User: The target is the serine/threonine-protein kinase Pkn1.
Target sequence: MQTIEFESPTINEKGEIVSQTRYKAEQLTEDLGNGVHLDMIVIPSGIFQMGSLPHHGSQEEHPRHLVAVKSFMLGRSPVTQEQWKAIVGKLPPCRFKGDRLPIERVSWEQASRFCQQLAKKSGRNYRLPSESEWEYACRAASQMPFSFGPTLTTEVANYVGEHRYREESRGVYSHTTNESGKFPPNAFGLYDMHGNLWEWCADTWLDDYSSAPRDGSAYVGRKVPYHVARGGSWHEPPQNCRSATRLRVLGSDAEEFIGFRVSCDVIVS
Starting nanobody, numbered sequentially: QVQLQESGGGLVQPGGSLRLSCAASGSISSIFRTGWYRQPPGKQREWVATIFREGTTLYADSVKGRFAISRDNAKNTVYLQMNDLKPEDTAVYYCNALGPGFLSWGQGTQVTVSS

In silico complex, binder last:
């Protein structure tokens, strides 16, 4: 475990950075071999409001409800192509090639298999995060649409910047994914939780939260072919990059705008 | 929920043209983007073109200058005009639509470019 320090911006409704706040987090670095590493951030336990209020967001984000999340670890960034190769051995046909670019064009099944192989290699319980763990970590204690504030800009995230969420200026549209560290982290020290790639979660799709778990666990129904993806992507408007946004995706789909990050349990000694 | 129906596929000679249609029904006002994809025989499905709600269009390098994506809002239909078709354009063509909480696919339409 290593204590890391980082800064996270707060932005206003006009998209202006109004402050930079220094935070600390505990980081575990997993050695994947051949000089490749994977950084995990310790996420504190807490209780948060999951989902959207009735006049906000879409029906699948309702009802807003309390979830108690135990401390866990979440990947600092989406899994990269070199990290994938170190564990699986060969790349899928990624649209955007680069060792430090995030893996994409992987199905839910392939992402789950990566977690199983990483768990076997490391001896840790690596898995896809639950949907509630993902949202909790993304919000980093914020109740705003985005962890950074009431809106989003292309100074802090990778999305279709030609569209606005509120009163911010329009920005760029990069047409591609980005390497970790191009944009600032949130208050928990997590990168690219808004935009870049939709991220697979463990959960089977539920049409709303009326039957959702309240304890941080993933909803794992019978063999329903749909799973949850979160966070938006480089190919989304800012409306689809909100902390509360959910995407229903066929688990066998392998798209250039979907990747994942890993989670694991904190081992209590 | 949004439902999508492709049409307009068929057999065409090299150098020929086809226009594919992707008709949308359901919660169509929520669609942010509509895309065309294709799956050539024995290959993975690949992206072809995208049109965003505000009208911006994007194309894969392999089809730039030959294909044009457009939308008729009155008919809730997105088109793919395919010109100067080549044998390597032979594939099942799919459309998809992405919006809040959904990514929906059509069933596909076969395009075969053969002499």
């Amino acid at each position: 475990m290593q204590t890391i320090e980082f800064e996270s911006p707060t932005i206003n409704e006009k998209g202006e950075i109004v402050s930079q706040t220094r935070y600390k987090a505990e980081q575990l670095t997993e050695d994947l071999g051949n000089g490749v590493h994977l950084d995990m951030i310790v996420i504190p336990s807490g209780i948060f409001q999951m989902g959207s209020l009735p006049h906000h967001g879409s029906q699948e984000e309702h009802p807003r409800h309390l979830v108690a999340v135990k401390s866990f670890m979440l990947g600092r960034s989406p899994v990269t192509q070199e990290q994938w190769k170190a564990i699986v051995g060969k790349l899928p046909p990624c649209r955007f090639k680069g060792d430090r670019l995030p893996i994409e064009r992987v199905s839910w099944e392939q992402a789950s298999r990566f977690c199983q192989q990483l768990a076997k290699k490391s001896g840790r319980n690596y898995r896809l995060p639950s949907e509630s763990e993902w949202e909790y970590a993304c919000r980093a204690a914020s109740q705003m649409p985005f962890s950074f504030g009431p809106t989003l800009t292309t100074e802090v995230a990778n999305y279709v910047g030609e569209h606005r969420y509120r009163e911010e200026s329009r920005g760029v549209y990069s047409h591609t994914t980005n390497e970790s560290g191009k944009f600032p982290p949130n208050a928990f020290g997590l990168y690219d939780m808004h935009g870049n790639l939709w991220e697979w979660c463990a959960d089977t799709w539920l049409d709303d939260y009326s039957s959702a778990p309240r304890d941080g666990s993933a909803y794992v129904g019978r063999k329903v072919p749909y799973h949850v993806a979160r966070g938006g992507s480089w190919h989304e408007p800012p409306q689809n990059c909100r902390s509360a946004t959910r995407l229903r995706v066929l688990g066998s789909d392998a798209e250039e705008f979907i990747g994942f990050r890993v989670s694991c349990d904190v081992i209590v000694s | 929920q949004v439902q999508l129906q492709e049409s307009g596929g068929g057999l065409v000679q090299p150098g020929g043209s086809l226009r594919l249609s992707c008709a949308a029904s359901g919660s169509i006002s929520s669609i942010f983007r509509t895309g065309w994809y294709r799956q050539p025989p024995g290959k993975q499905r690949e992206w072809v073109a995208t049109i965003f709600r505000e009208g911006t269009t994007l194309y894969a390098d392999s089809v730039k200058g030959r294909f044009a994506i457009s939308r008729d809002n009155a008919k809730n239909t997105v088109y793919l005009q395919m010109n100067d078709l080549k044998p390597e354009d032979t594939a099942v063509y799919y459309c998809n639509a992405l919006g809040p909480g959904f990514l929906s696919w059509g069933q596909g339409t076969q395009v075969t470019v053969s002499s």

Reply: All structures and binding effects here are predictions from computer-modelled interfaces, not measurements.

User: Does T50L+L98N+G101Y in the nanobody improve binding, or is it a liability?

Reply: It's a large predicted liability, so the starting design remains the parent sequence. In the parent, T50 hydrogen-bonds to target H235, L98 rests against target E236 and L247, and G101's backbone bonds to target E60, R246 and R248. The candidate has no reliable placement, so no single change can be blamed.

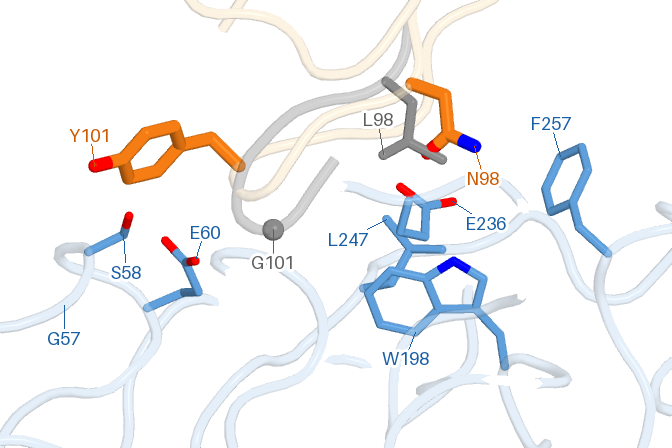
G101Y and L98N overlaid on the parent's pose near target E60, E236 and L247, with old side chains gray, new ones orange and target residues blue. The close-ups each come from a single predicted structure, whose polar contacts are dashed; a bond that most other predictions lack is treated as absent in the text.

User: What's the predicted effect of F32S+L98I+F102Y on binding?

Reply: Positive, strongly so, and this becomes the parent sequence. In CDR1, S32 trades phenylalanine's contact with target P237 for a hydrogen bond to target N240. I98 keeps target L247 but leaves E236, while position 102 still only grazes the target. Nanobody W47, F52 and L103 gain contacts, though R45 loses its salt bridge to target D253. This candidate alone can't apportion credit.

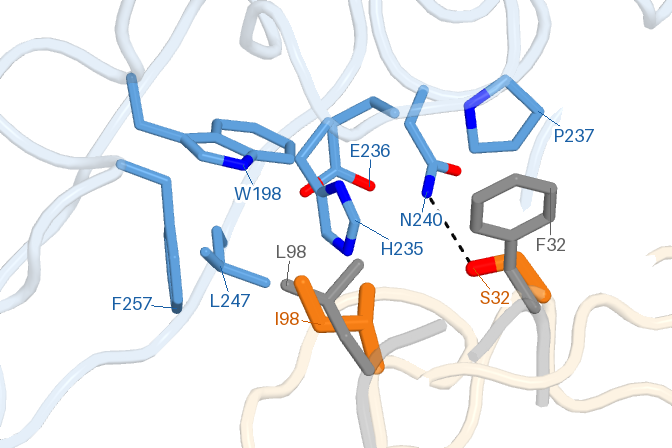
L98I and F32S with target E236, P237, N240 and L247.

User: Characterise the effect of T50S+T56S+L58I.

Reply: Very unfavourable: predicted binding suffers, and the parent stays. Among these CDR2 residues, S50 retains the hydrogen bond to target H235, S56 gains one to target H163, and I58 adds target H235 to its Y173 contact. The contacts don't explain the loss.

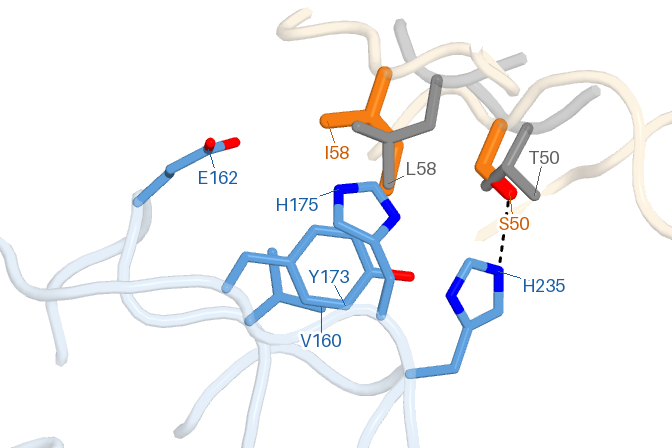
L58I and T50S with target Y173 and H235.

User: Is the nanobody a worse binder than the parent sequence after S32Y?

Reply: Yes, it's predicted to bind worse, so serine stays. Tyrosine touches target N240 but loses the hydrogen bond, suggesting that a small polar side chain fits better.

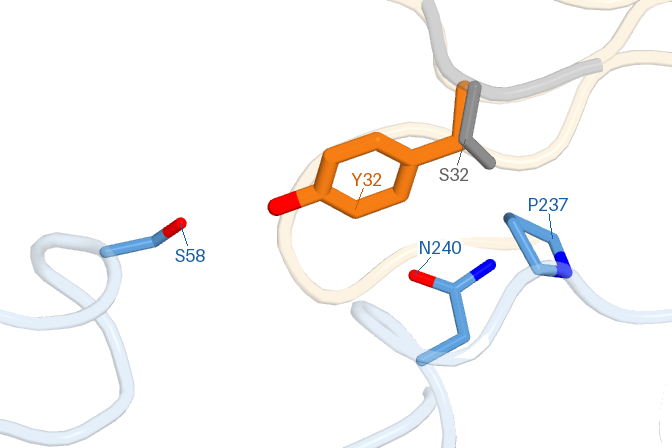
S32Y with target P237 and N240.

User: In what direction, if any, would P100Q move binding?

Reply: Upward, by prediction, making this the parent sequence. Like proline, glutamine only brushes target S58 and E60. Its CDR3 neighbour Y102, however, now lies against target W205 and hydrogen-bonds to target D207, while nanobody R33 loses a bond to target H235's backbone. Removing proline's constraint may let the loop settle differently.

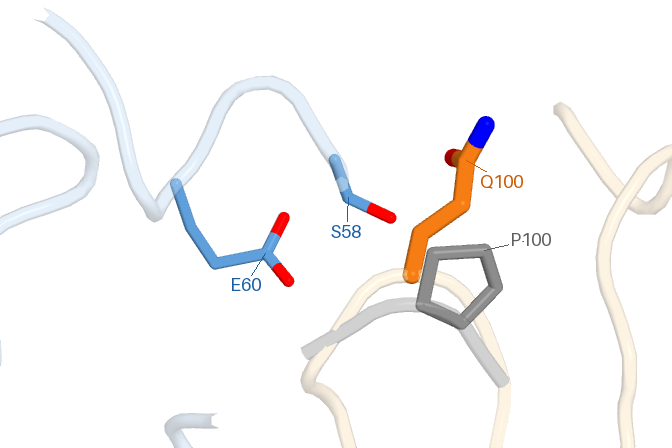
P100Q with target S58 and E60.

User: Does L58F+I98T+Y102N help binding, or is it a liability?

Reply: It's a major predicted liability and is dropped. The nanobody adopts a different pose: F58 leaves target Y173 for N240 and T245, and T98 leaves target L247 for H235 and F257. N102 lacks tyrosine's contacts with target W205, D207 and R248. Trading two bulky groups for small polar ones may unseat CDR3, but neither change is isolated.

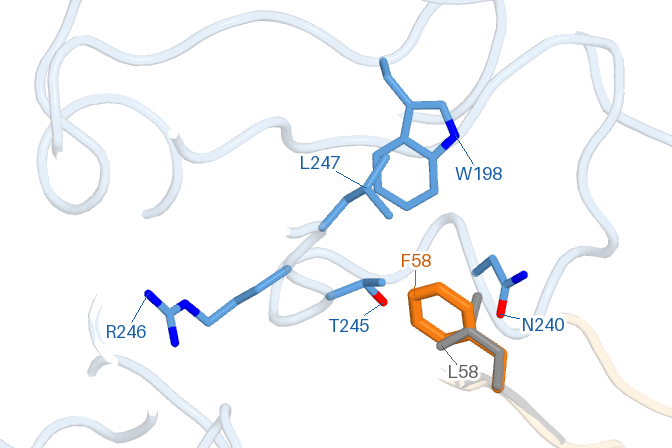
L58F near target N240 and T245, with the parent overlaid on the new pose.

User: What's the effect of S32N?

Reply: Negative, in the prediction, so serine remains. Asparagine keeps the hydrogen bond to target N240 and also presses against it, while nanobody Q1 gains target R248. The bond alone seems insufficient; serine's small size may matter too.

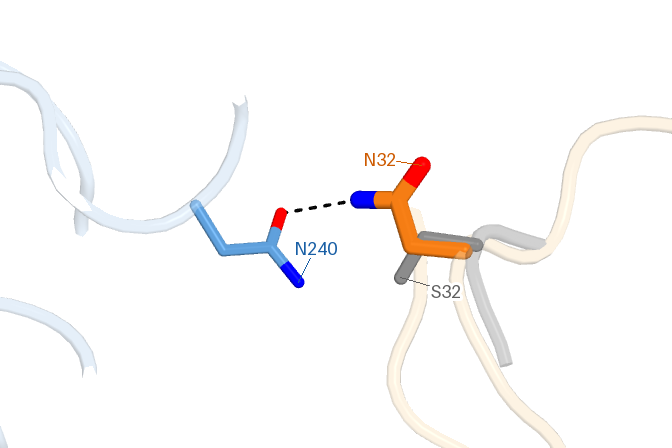
S32N with target N240.

User: How would you characterise F52T+I98H+L103K?

Reply: Highly unfavourable: predicted binding falls, and the parent is kept. There, F52 covers target V160, H163 and P237, I98 meets target L247, and L103 nestles against target L247, V249 and F257. Making all three polar or charged probably sacrifices hydrophobic packing, though the candidate yields no dependable pose to inspect.

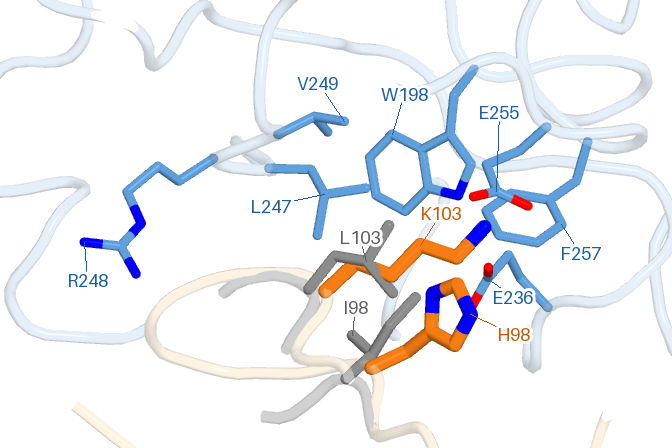
L103K and I98H overlaid on the parent's pose near target L247, V249 and F257.

User: Is binding worse than the parent's after E54R?

Reply: Yes, it's predicted to be far worse, so glutamate stays. E54 sits against target H163, whereas arginine forms a salt bridge with target D253 in a shifted pose. Nanobody I98 loses target L247, and Y102 loses target W205 and D207. The new charge pair apparently can't repay that disruption.

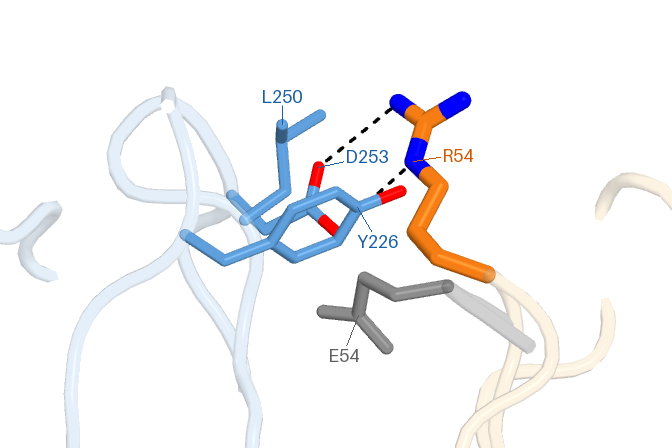
E54R near target D253, with the parent overlaid on the new pose.

User: Which way, if any, would L58Y move binding?

Reply: Upward in the model, and it joins the parent sequence. Leucine touches only target Y173; tyrosine spans target V160, E162, Y173 and H175 and hydrogen-bonds to E162. Nanobody T50 also gains packing against target H235. A broad ring with a hydroxyl seems suited to this partly polar patch.

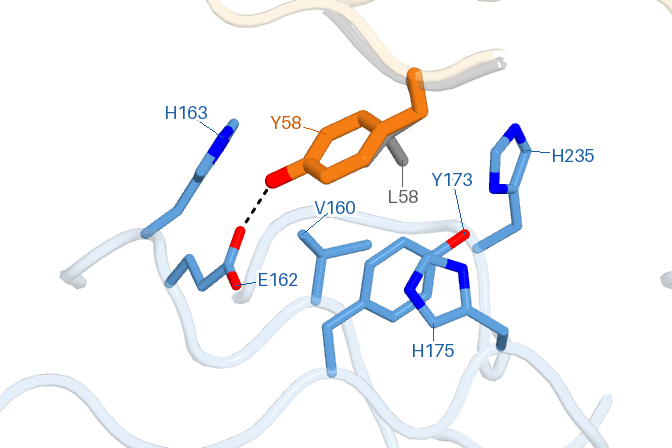
L58Y with target V160, E162, Y173 and H175.

User: Is R33Q an improvement or a liability?

Reply: A large predicted liability, so arginine is retained. R33 lies against target H235 and forms a salt bridge with target E236; glutamine offers just a hydrogen bond to E236. Nanobody Y37 gains target F257, but I98 loses target L247. The positive charge probably matters here.

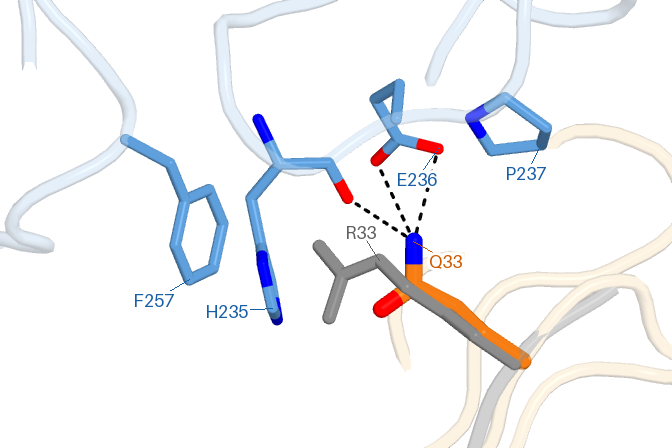
R33Q with target H235 and E236.

User: What's the effect of Y58M?

Reply: Negative, as predicted, so tyrosine stays. Methionine keeps only target Y173, giving up V160, H175 and the E162 hydrogen bond, and nanobody T50 loses its packing against target H235. Hydrophobicity alone appears insufficient.

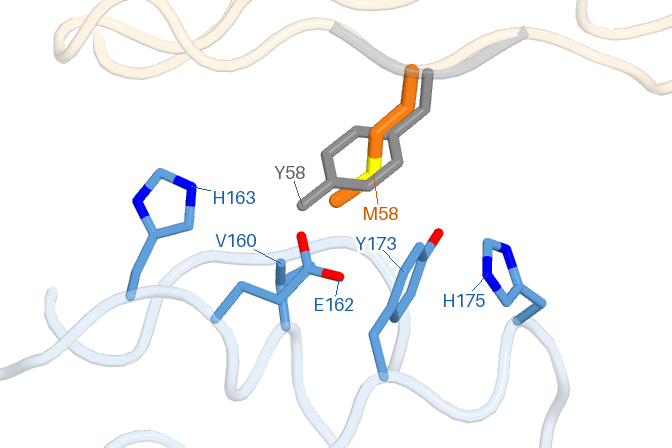
Y58M with target V160, E162, Y173 and H175.

User: Characterise the effect of E54H+Q100H+G101R.

Reply: Very unfavourable: modelled binding suffers, and the parent stands. H54 loses even a light touch on target H163, and H100 still only skims target E60. R101 leans on target E60 and W205 but loses glycine's backbone bond to E60. The pose shifts, with nanobody Y102 leaving target W205 and D207, and L103 leaving target L247. Crowding at 101 is one possible cause.

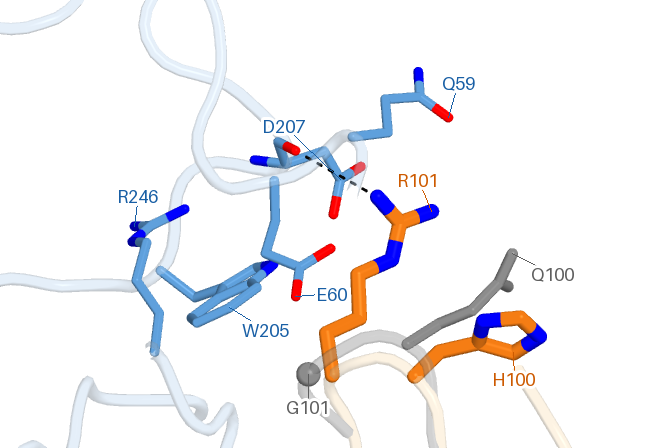
G101R and Q100H with target E60, W205 and D207.

User: Does G101V leave a worse binder than the parent?

Reply: Yes, predicted binding is weaker, so glycine stays. Valine keeps the backbone bond to target R248 but swaps the one to target E60 for packing against E60 and W205. Nanobody W105 gains a bond to target E255, yet Y102 again loses target W205 and D207. A side chain at 101 seems to compete with Y102 for room.

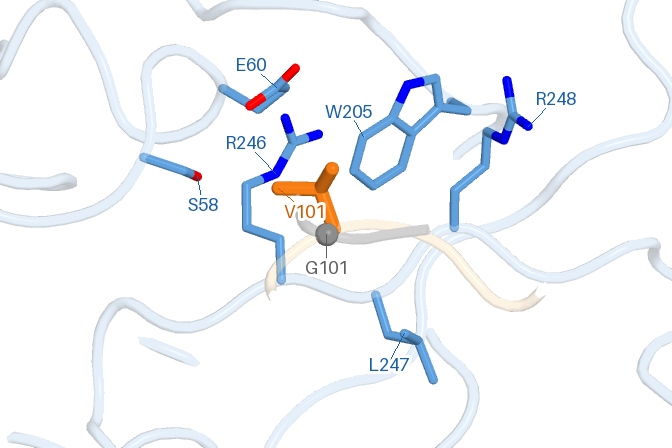
G101V with target E60, W205 and R248.

User: In what direction, if any, would S32F move binding?

Reply: Sharply downward, by prediction, so serine is kept. Phenylalanine touches target P237, Q239 and N240 but forfeits the N240 hydrogen bond. Nanobody W47, F52 and T56 lose contacts with target H235, P237 and H163, respectively. This reversal suggests that F32S contributed to the earlier joint gain.

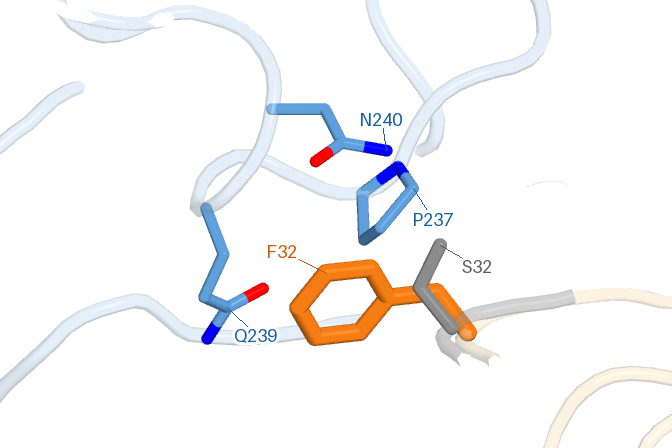
S32F with target P237, Q239 and N240.

User: Does N96W improve binding, or is it a liability?

Reply: It's a severe predicted liability and isn't kept. Asparagine grazes target F257, while tryptophan makes no lasting target contact. Nanobody Y37 gains a hydrogen bond to target E256, and T56 loses one to target H163. These contacts hardly explain the drop; the bulk may disturb the base of CDR3.

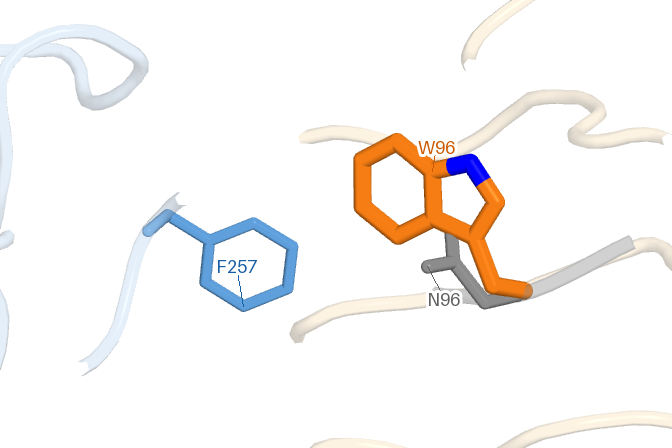
N96W with target F257.

User: What's the effect of T50I+N96F+Y102L?

Reply: Negative, by a wide predicted margin, so the parent remains. I50 touches target H235 without threonine's hydrogen bond, F96 finds no stable partner, and L102 keeps target R248 but loses W205 and D207. Nanobody T56 and I98 also lose contacts, despite gains by Y37 and R45. Removing two hydroxyls may hurt, but the changes can't be separated.

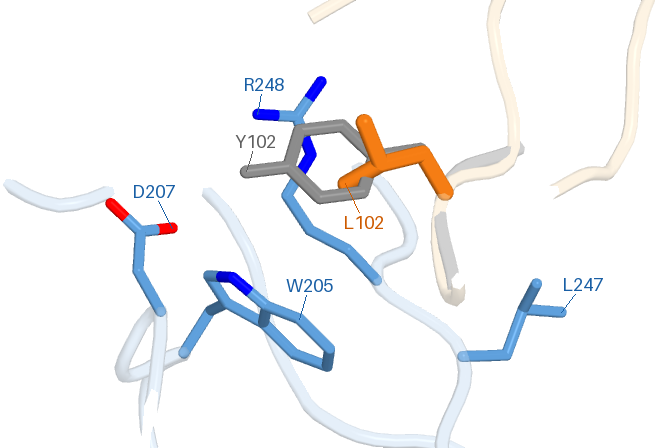
Y102L with target W205, D207 and R248.

User: Which design is best overall, and what does this target want?

Reply: The best carries F32S+L58Y+L98I+P100Q+F102Y and is predicted to bind far better than the start, with a confidently modelled interface.
Its sequence: QVQLQESGGGLVQPGGSLRLSCAASGSISSISRTGWYRQPPGKQREWVATIFREGTTYYADSVKGRFAISRDNAKNTVYLQMNDLKPEDTAVYYCNAIGQGYLSWGQGTQVTVSS

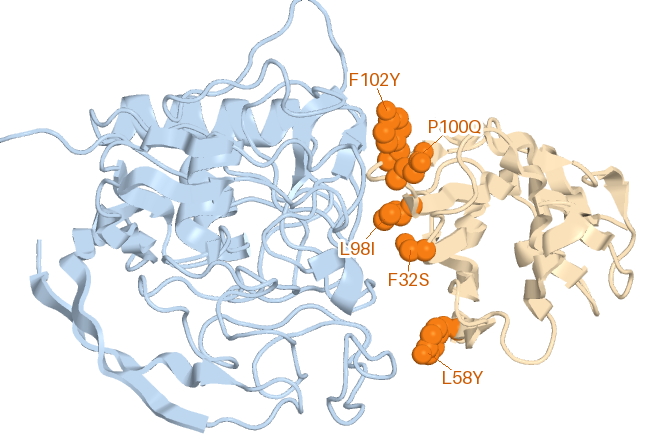
The final complex, with the target pale blue, the nanobody pale orange and side chains that differ from the start as orange spheres.

In CDR1, the predictions favor a small, hydrogen-bonding serine at 32 beside target N240 and a positive arginine at 33 against target E236. In CDR2, they favor tyrosine at 58, spanning target V160, E162, Y173 and H175, and glutamate over arginine at 54. In CDR3, they favor asparagine over tryptophan at 96, glutamine over proline at 100, and glycine at 101, whose backbone bonds to target E60 and R248.

Other preferences are less certain because those positions change only in groups: a hydrogen-bonding T50 at target H235, an aromatic F52 over target H163 and P237, hydrophobic I98 and L103 around target L247, and Y102 reaching target W205 and D207.

The predictions argue against bulk at 32, 96 or 101, losing the charge at 33, and new contacts that come at the cost of the established pose.